User: The target is a DUF1330 domain-containing protein from Alphaproteobacteria: MHSAYLIVEIEVKDSQAYKAYTAATPAVVAKYGGEFIVRGGRVDTREGAAPAGRVVVIRFPSYEKARAFYDCEDYAALLALRLSITDSRAFIVEGAD

The starting nanobody, numbered sequentially, is: QVQLQESGGGLVQPGGSLRLSCAASGRTSSYLAGSWFRQAPGKEREFVAVASGYDEQKFYADSVQGRFTVSRDDAKNTVYLQMNSLKPEDTAVYYCAIFIRNPGGRKYQYWGQGTQVTVSS

The predicted pose of the binder on its target:
């Protein structure tokens, strides 16, 4: 089984509310075996348009686990919060390992 | 399609209370979360509260924590915002938004038209 990555580009519109999101998400991520490997680190854009805002990458033990995390009830309110207070895009990609 | 109608806004004195309602019509079988936002004149829309449709998780903006409560009534497909201890700075148009999963698996957020809340000293 290959690892999988949830990749999110996040332009935060409400910084105070976003703190509630970032405080609560690690526990849910951990339930699905996820690990933050990029969490708002510096970005050096070399070609094309820069990512909008922060970049977050979460590694999961499988494609199925990443999808299960995103769809789970524990994440639903947090996802709704993020979508309401950010301009963001997210996608899941399978790793080469 | 989902349509949302807010109600319950009005004029209230500082320290007073209001209960906003957001009735959803149309396809609601995949309701995931309901949320409230507000926008004061000349300001950007800001988050107020969100509730999960399933596990009772709720999140609030710091400015309303302890004073506002978000809830839902499944029988009426309605999301509520109970607003207590209201202050003049709570004056805004309040919008509800409902996060649902449409047929085909996509997740969407639908917005209401807003209801005015005015807290006058």
């Amino acid at each position: 089984m290959h690892s999988a990555y949830l990749i999110v580009e996040i332009e935060v519109k409400d910084s105070q509310a976003y703190k509630a999101y970032t405080a609560a998400t690690p526990a849910v991520v951990a339930k699905y075996g996820g690990e933050f490997i990029v969490r708002g680190g510096r970005v050096d854009t070399r070609e094309g348009a820069a990512p909008a805002g922060r970049v977050v990458v979460i590694r999961f033990p499988s494609y199925e686990k990443a999808r299960a995390f995103y769809d789970c009830e524990d994440y639903a309110a947090l996802l709704a919060l993020r979508l309401s207070i950010t301009d963001s895009r997210a996608f899941i990609v399978e790793g080469a390992d | 399609q989902v349509q949302l109608q807010e109600s319950g806004g009005g004029l209230v004195q500082p320290g007073g209370s209001l209960r906003l309602s957001c009735a959803a019509s149309g396809r609601t079988s995949s309701y995931l979360a309901g949320s409230w936002f507000r926008q004061a004149p000349g300001k950007e829309r800001e988050f107020v509260a969100v509730a999960s449709g399933y596990d009772e998780q709720k999140f609030y903006a710091d400015s309303v924590q302890g004073r506002f409560t978000v809830s839902r009534d499944d029988a009426k497909n309605t999301v509520y915002l109970q607003m207590n201890s209201l202050k003049p700075e709570d004056t805004a148009v309040y919008y509800c938004a409902i996060f649902i999963r449409n047929p085909g698996g996509r997740k969407y957020q639908y917005w209401g038209q807003g209801t005015q809340v005015t807290v006058s000293s």

Reply: All structures and binding effects here are predictions, so experiments might show something different.

User: Binder D55 sits near the target's like-charged D74, F99 rests on target A80 and L83, and R101 grazes D71. Could D55T, F99P and R101K boost affinity?

Reply: No, they are predicted to reduce it, and no reliable pose emerges. Proline may remove useful packing and distort CDR3, though its effect isn't isolated. The starting design remains the baseline.

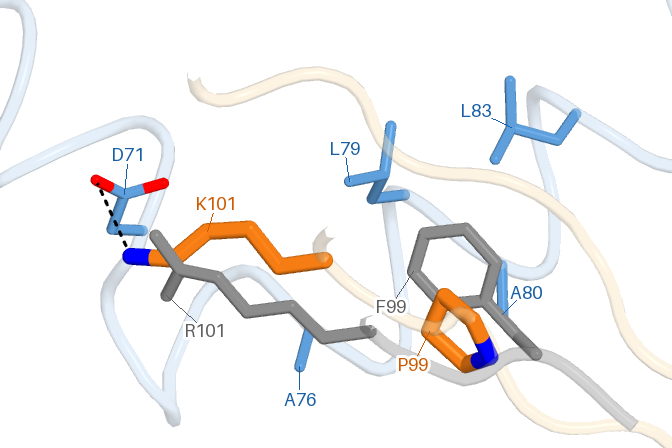
F99P and R101K near target D71, A80 and L83, with old side chains gray, new ones orange and target residues blue. The close-ups each come from a single predicted structure, whose polar contacts are dashed; the text counts only contacts that most of the models share.

User: In CDR2, F59 lies against target A24, A77, L78 and L81. Any binding penalty from F59L with R101H?

Reply: None is predicted, and no bonus either, so the baseline stays. L59 keeps only target L78, and H101 has no stable partner. The thinner contacts don't explain the level result.

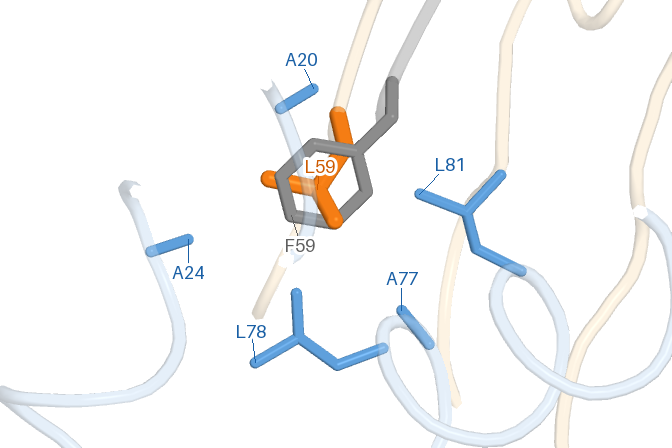
F59L beside target A24, A77, L78 and L81.

User: L32 in CDR1 brushes target A76, while K107 in CDR3 meets Y70 and L79 and forms a salt bridge with D71. Is the L32F, K107P mutant a stronger binder?

Reply: Yes, it is predicted to be far stronger and becomes the baseline. F32 covers target A76 and L79, P107 meets L83, and binder R101 settles against D71. The new hydrophobic packing may outweigh the lost salt bridge.

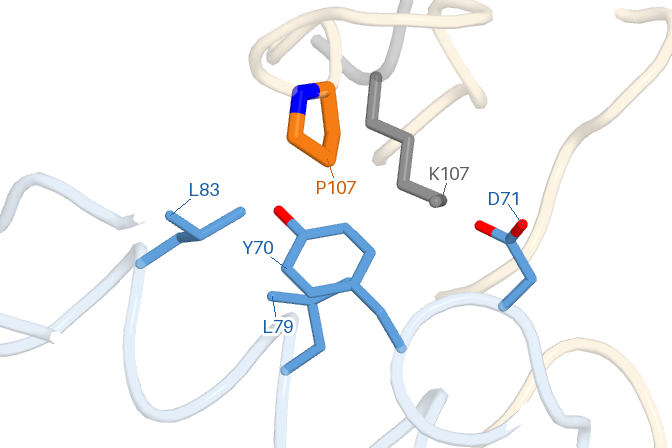
K107P among target Y70, D71, L79 and L83.

User: Binder S35 in CDR1 skims target S84, and Q57 in CDR2 hydrogen-bonds to the D74 backbone. Is binding preserved, improved or reduced following S35Y and Q57Y?

Reply: Greatly reduced, in the model. Y35 presses on target A80 and L81 and bonds to the A77 and L81 backbones, while Y57 reaches V28. The pose shifts, pulling binder F32 off L79 and F59 off A77, so the added bulk probably displaces better contacts.

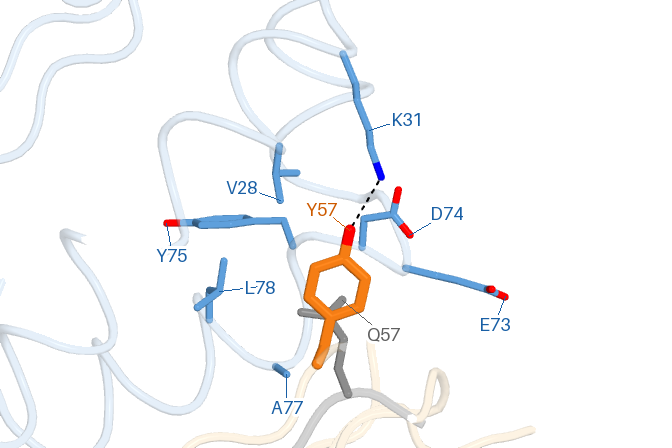
Q57Y near target V28, D74 and A77.

User: Binder F32 covers target A76 and L79, and Y54 in CDR2 leans on E73 and A76. Where does F32L with Y54H land relative to the baseline?

Reply: Below it in predicted binding. L32 keeps only target A76, and H54 hardly reaches E73. Both larger rings seem to cover this helical surface better.

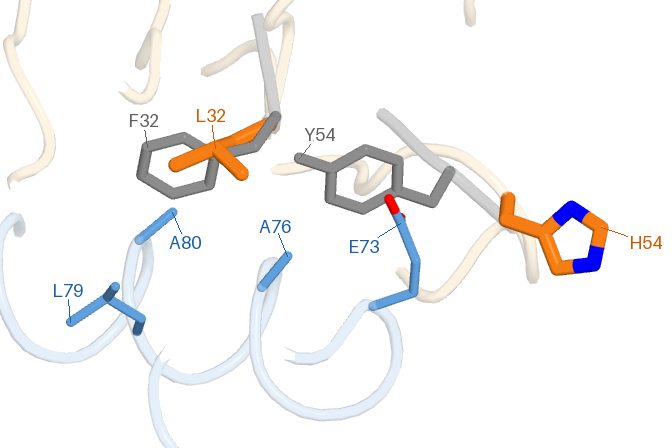
F32L and Y54H beside target E73, A76 and L79.

User: S52 in CDR2 lightly touches target E73, A76 and A77, and R106 in CDR3 grazes L83 and S88. With S52Y and R106E, is binding stronger or weaker?

Reply: Much weaker, by prediction, with no dependable pose. Tyrosine may not fit so close to the helix, though the charge reversal could also matter.

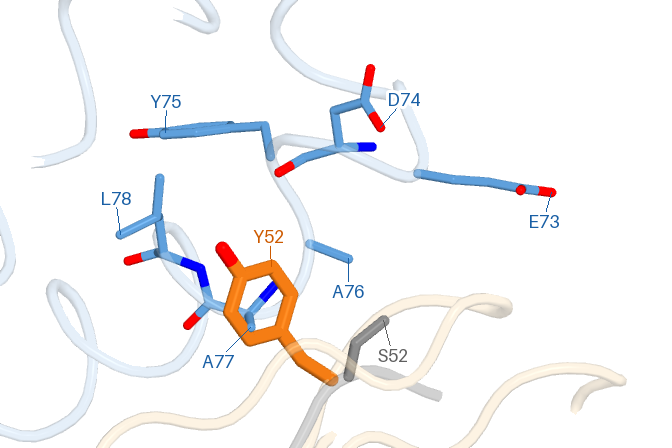
S52Y laid onto the baseline's pose, near target E73, A76 and A77.

User: Binder Q57 bonds to the target's D74 backbone, F59 covers the patch around L78, and R106 skims L83. Could Q57Y, F59T and R106Y boost affinity?

Reply: No, computed affinity falls sharply. Y57 touches and hydrogen-bonds to target D74, but T59 only brushes A20 and L81, and Y106 finds no lasting partner. Leucine was tolerated at 59, so threonine may be too small and polar.

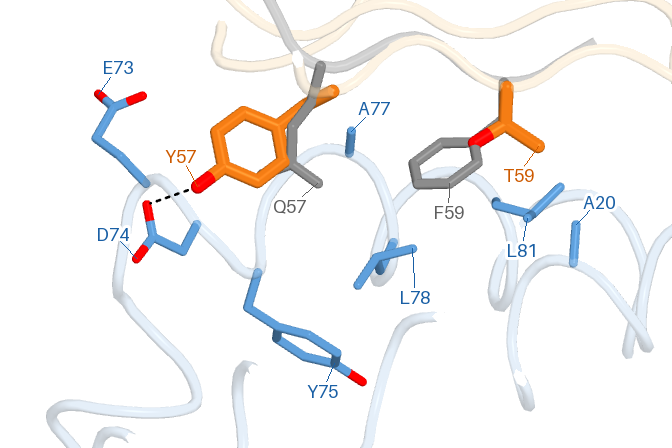
F59T and Q57Y near target A20, D74, L78 and L81.

User: Binder S52 and Y54 both border target E73 and A76. Any penalty from S52M with Y54H?

Reply: Yes, a large predicted penalty. M52 lies against target A77 and L78, and H54 just grazes D74. The pose moves, taking binder F32 off A76 and L79, and F47 off L81. Methionine may be wedging the surfaces apart.

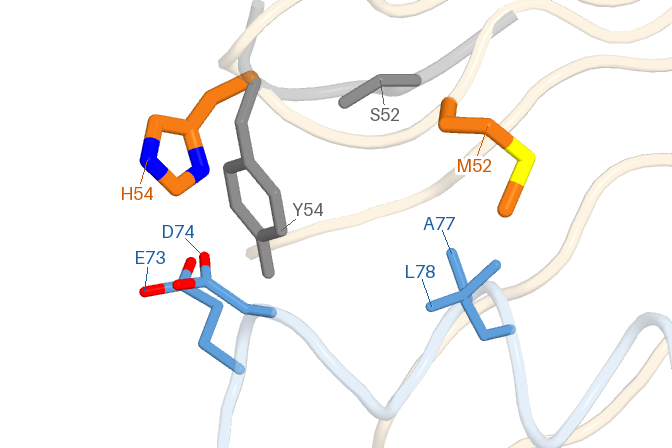
S52M and Y54H near target E73, D74, A77 and L78, with the old binder laid onto the new pose.

User: Binder F99 rests on target A80 and L83, and P107 on L83. Is the F99Y, P107V mutant a stronger binder?

Reply: Yes, it is modelled as stronger and becomes the baseline. Y99 keeps target L83 and hydrogen-bonds to S84, V107 meets Y70, and binder F47 and V50 gain packing on S84 and A80 respectively. Adding a hydroxyl while keeping the ring plausibly helps, though either edit could be responsible.

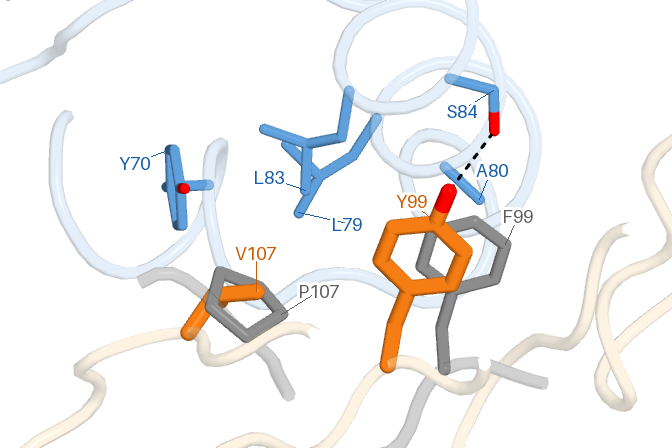
F99Y and P107V beside target Y70, L83 and S84.

User: Binder Y54 leans on target E73 and A76, while Y108 in CDR3 has no stable contact. Do Y54S and Y108K preserve, improve or reduce binding?

Reply: They are predicted to reduce it greatly. S54 hydrogen-bonds to target E73 but loses A76, and K108 remains unengaged. Polar bonds may not replace the ring's packing, or Y108 may support its own loop.

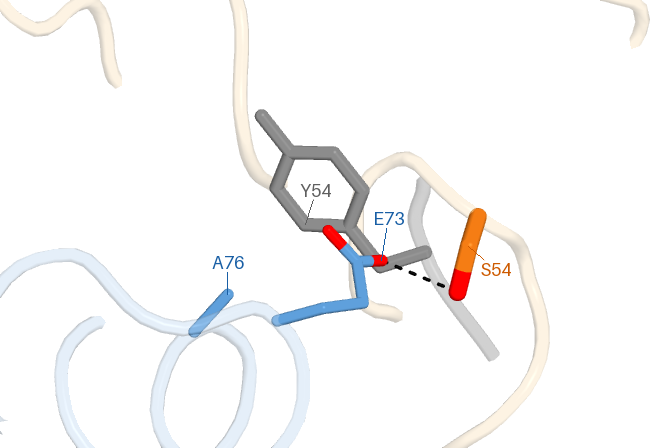
Y54S beside target E73 and A76.

User: Y31 in CDR1 and G53 in CDR2 make no lasting contact, and Q109 in CDR3 brushes target L83. Where does the Y31I, G53R, Q109R mutant land?

Reply: Above the baseline in predicted binding, so all three edits carry forward. R109 hydrogen-bonds to the target's L83 backbone, while I31 and R53 stay unengaged. That bond may explain the gain, but the other edits could act indirectly.

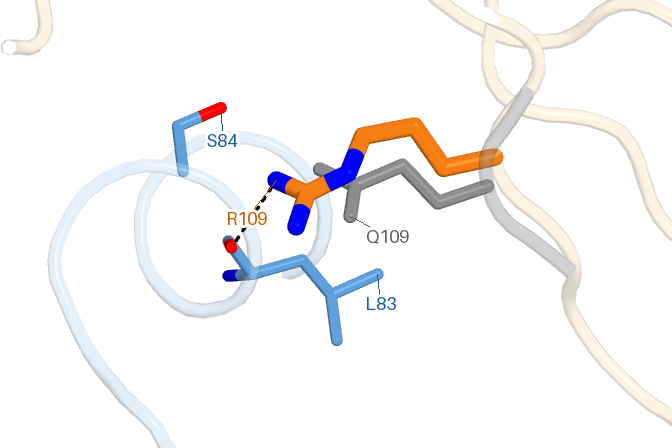
Q109R near target L83 and S84.

User: Binder Y54 touches target E73 and A76, Y99 covers A80 and L83 and bonds to S84, and G104 in CDR3 skims R67. Stronger or weaker with Y54F, Y99G and G104A?

Reply: Far weaker, the model suggests. F54 keeps only target E73, and neither G99 nor A104 holds a contact. Losing the whole side chain at 99 is the likeliest cause.

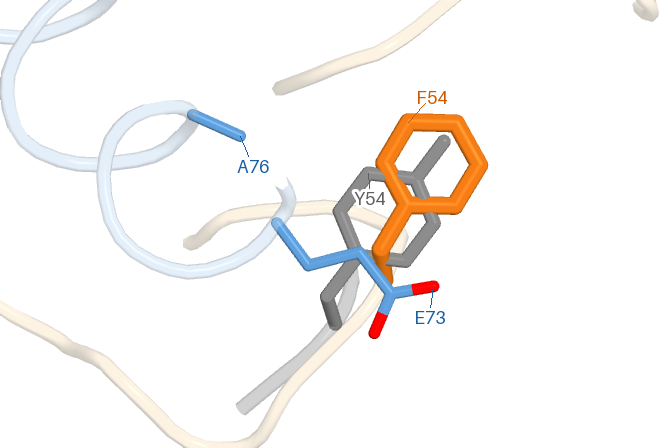
Y54F beside target E73 and A76.

User: Binder F59 now covers target A20, A77, L78 and L81, while R101 salt-bridges to D71 and bonds to the Y70 backbone. Could F59N and R101S boost affinity?

Reply: No, a steep drop is expected, and no trustworthy pose appears. An earlier baseline tolerated leucine and histidine here, so polar asparagine on a hydrophobic patch is suspect, although losing arginine may contribute.

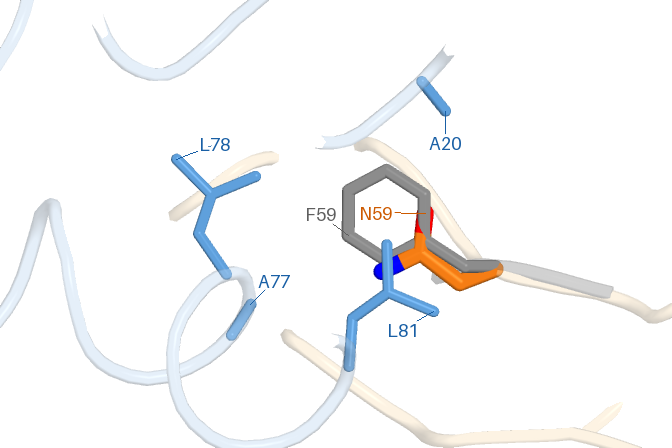
F59N laid onto the baseline's pose, near target A20, A77, L78 and L81.

User: Binder Y54 rests on target E73 and A76, and Y99 spans A80, L83 and S84. Any penalty from Y54R with Y99W?

Reply: Yes, a penalty is predicted. R54 salt-bridges to target E73 but leaves A76. W99 covers the same three residues without the S84 hydrogen bond, and binder R109 loses its backbone bond. The new charge pair apparently cannot offset those losses.

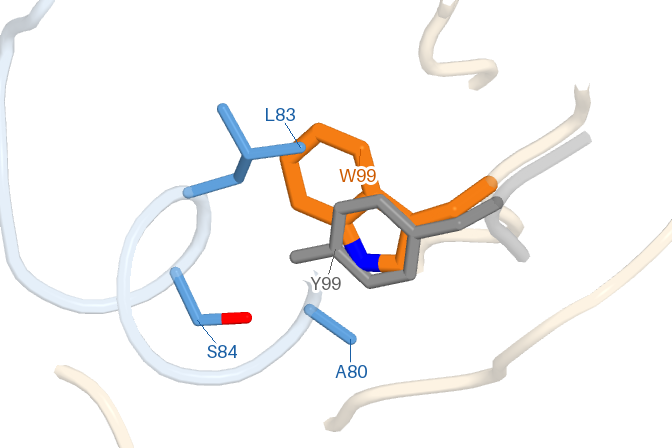
Y99W against target A80, L83 and S84.

User: From those same tyrosine contacts, does Y54F with Y99R give a stronger binder?

Reply: No, it is computed to be much weaker, with no convincing pose. Arginine probably suits the nonpolar surface of target A80 and L83 poorly, though Y54F may share the blame.

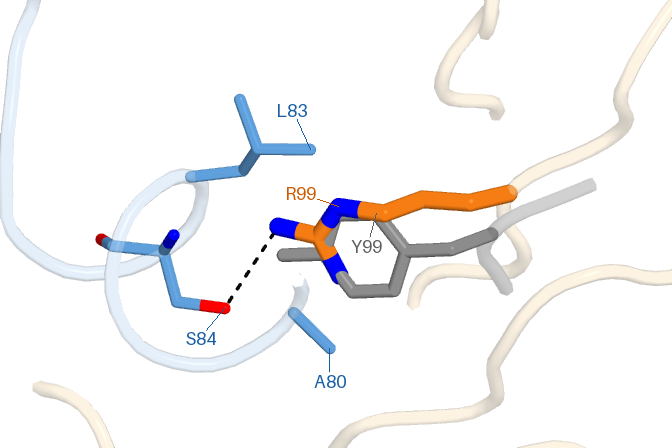
Y99R near target A80, L83 and S84.

User: Binder Y54 sits on target E73 and A76, Y99 on A80 and L83, and G104 near R67. Is binding preserved, improved or reduced following Y54D, Y99K and G104D?

Reply: Heavily reduced, by prediction, and the pose is uncertain. D54 may repel target E73, while K99 would bring charge onto a hydrophobic patch.

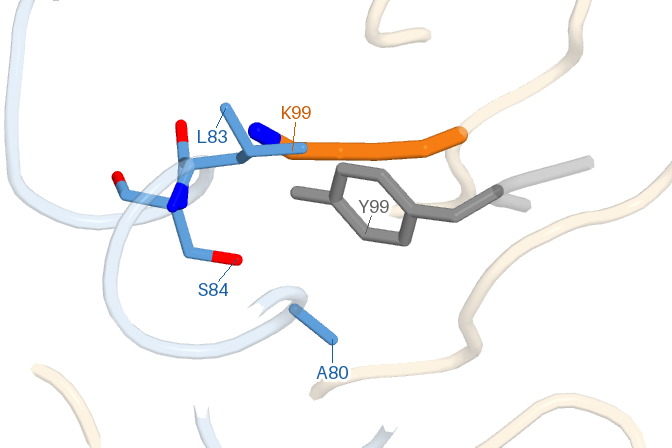
Y99K near target A80, L83 and S84.

User: Which design is best overall?

Reply: The one carrying Y31I, L32F, G53R, F99Y, K107V and Q109R, predicted to bind far better than the start: QVQLQESGGGLVQPGGSLRLSCAASGRTSSIFAGSWFRQAPGKEREFVAVASRYDEQKFYADSVQGRFTVSRDDAKNTVYLQMNSLKPEDTAVYYCAIYIRNPGGRVYRYWGQGTQVTVSS

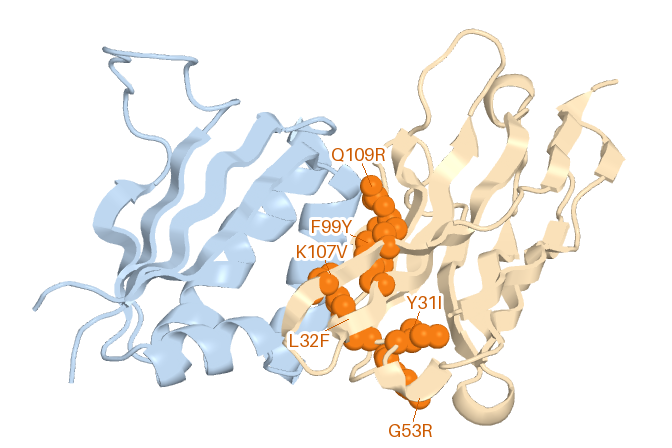
The final complex, with the target pale blue, the binder pale orange and changed side chains as orange spheres.

User: What does this target want from a binder?

Reply: The predictions favor hydrophobic coverage of its alanine- and leucine-rich helical face: binder F32 on target A76 and L79, Y54 on E73 and A76, F59 (or possibly leucine) around L78, and Y99 on A80 and L83. Binder V107 meets Y70, while F37, F47 and V50, never edited, add packing around target L81 and S84.

Polar contacts complete the favored interface: binder Y99 to target S84, R101 to D71, R109 to the L83 backbone and D62 to Q16.

The predictions disfavor bulk at binder 35 and 52, small polar residues at 59, replacing Y54, and glycine, proline or positive charge at 99. Because the edits came in groups, each of these preferences remains an inference.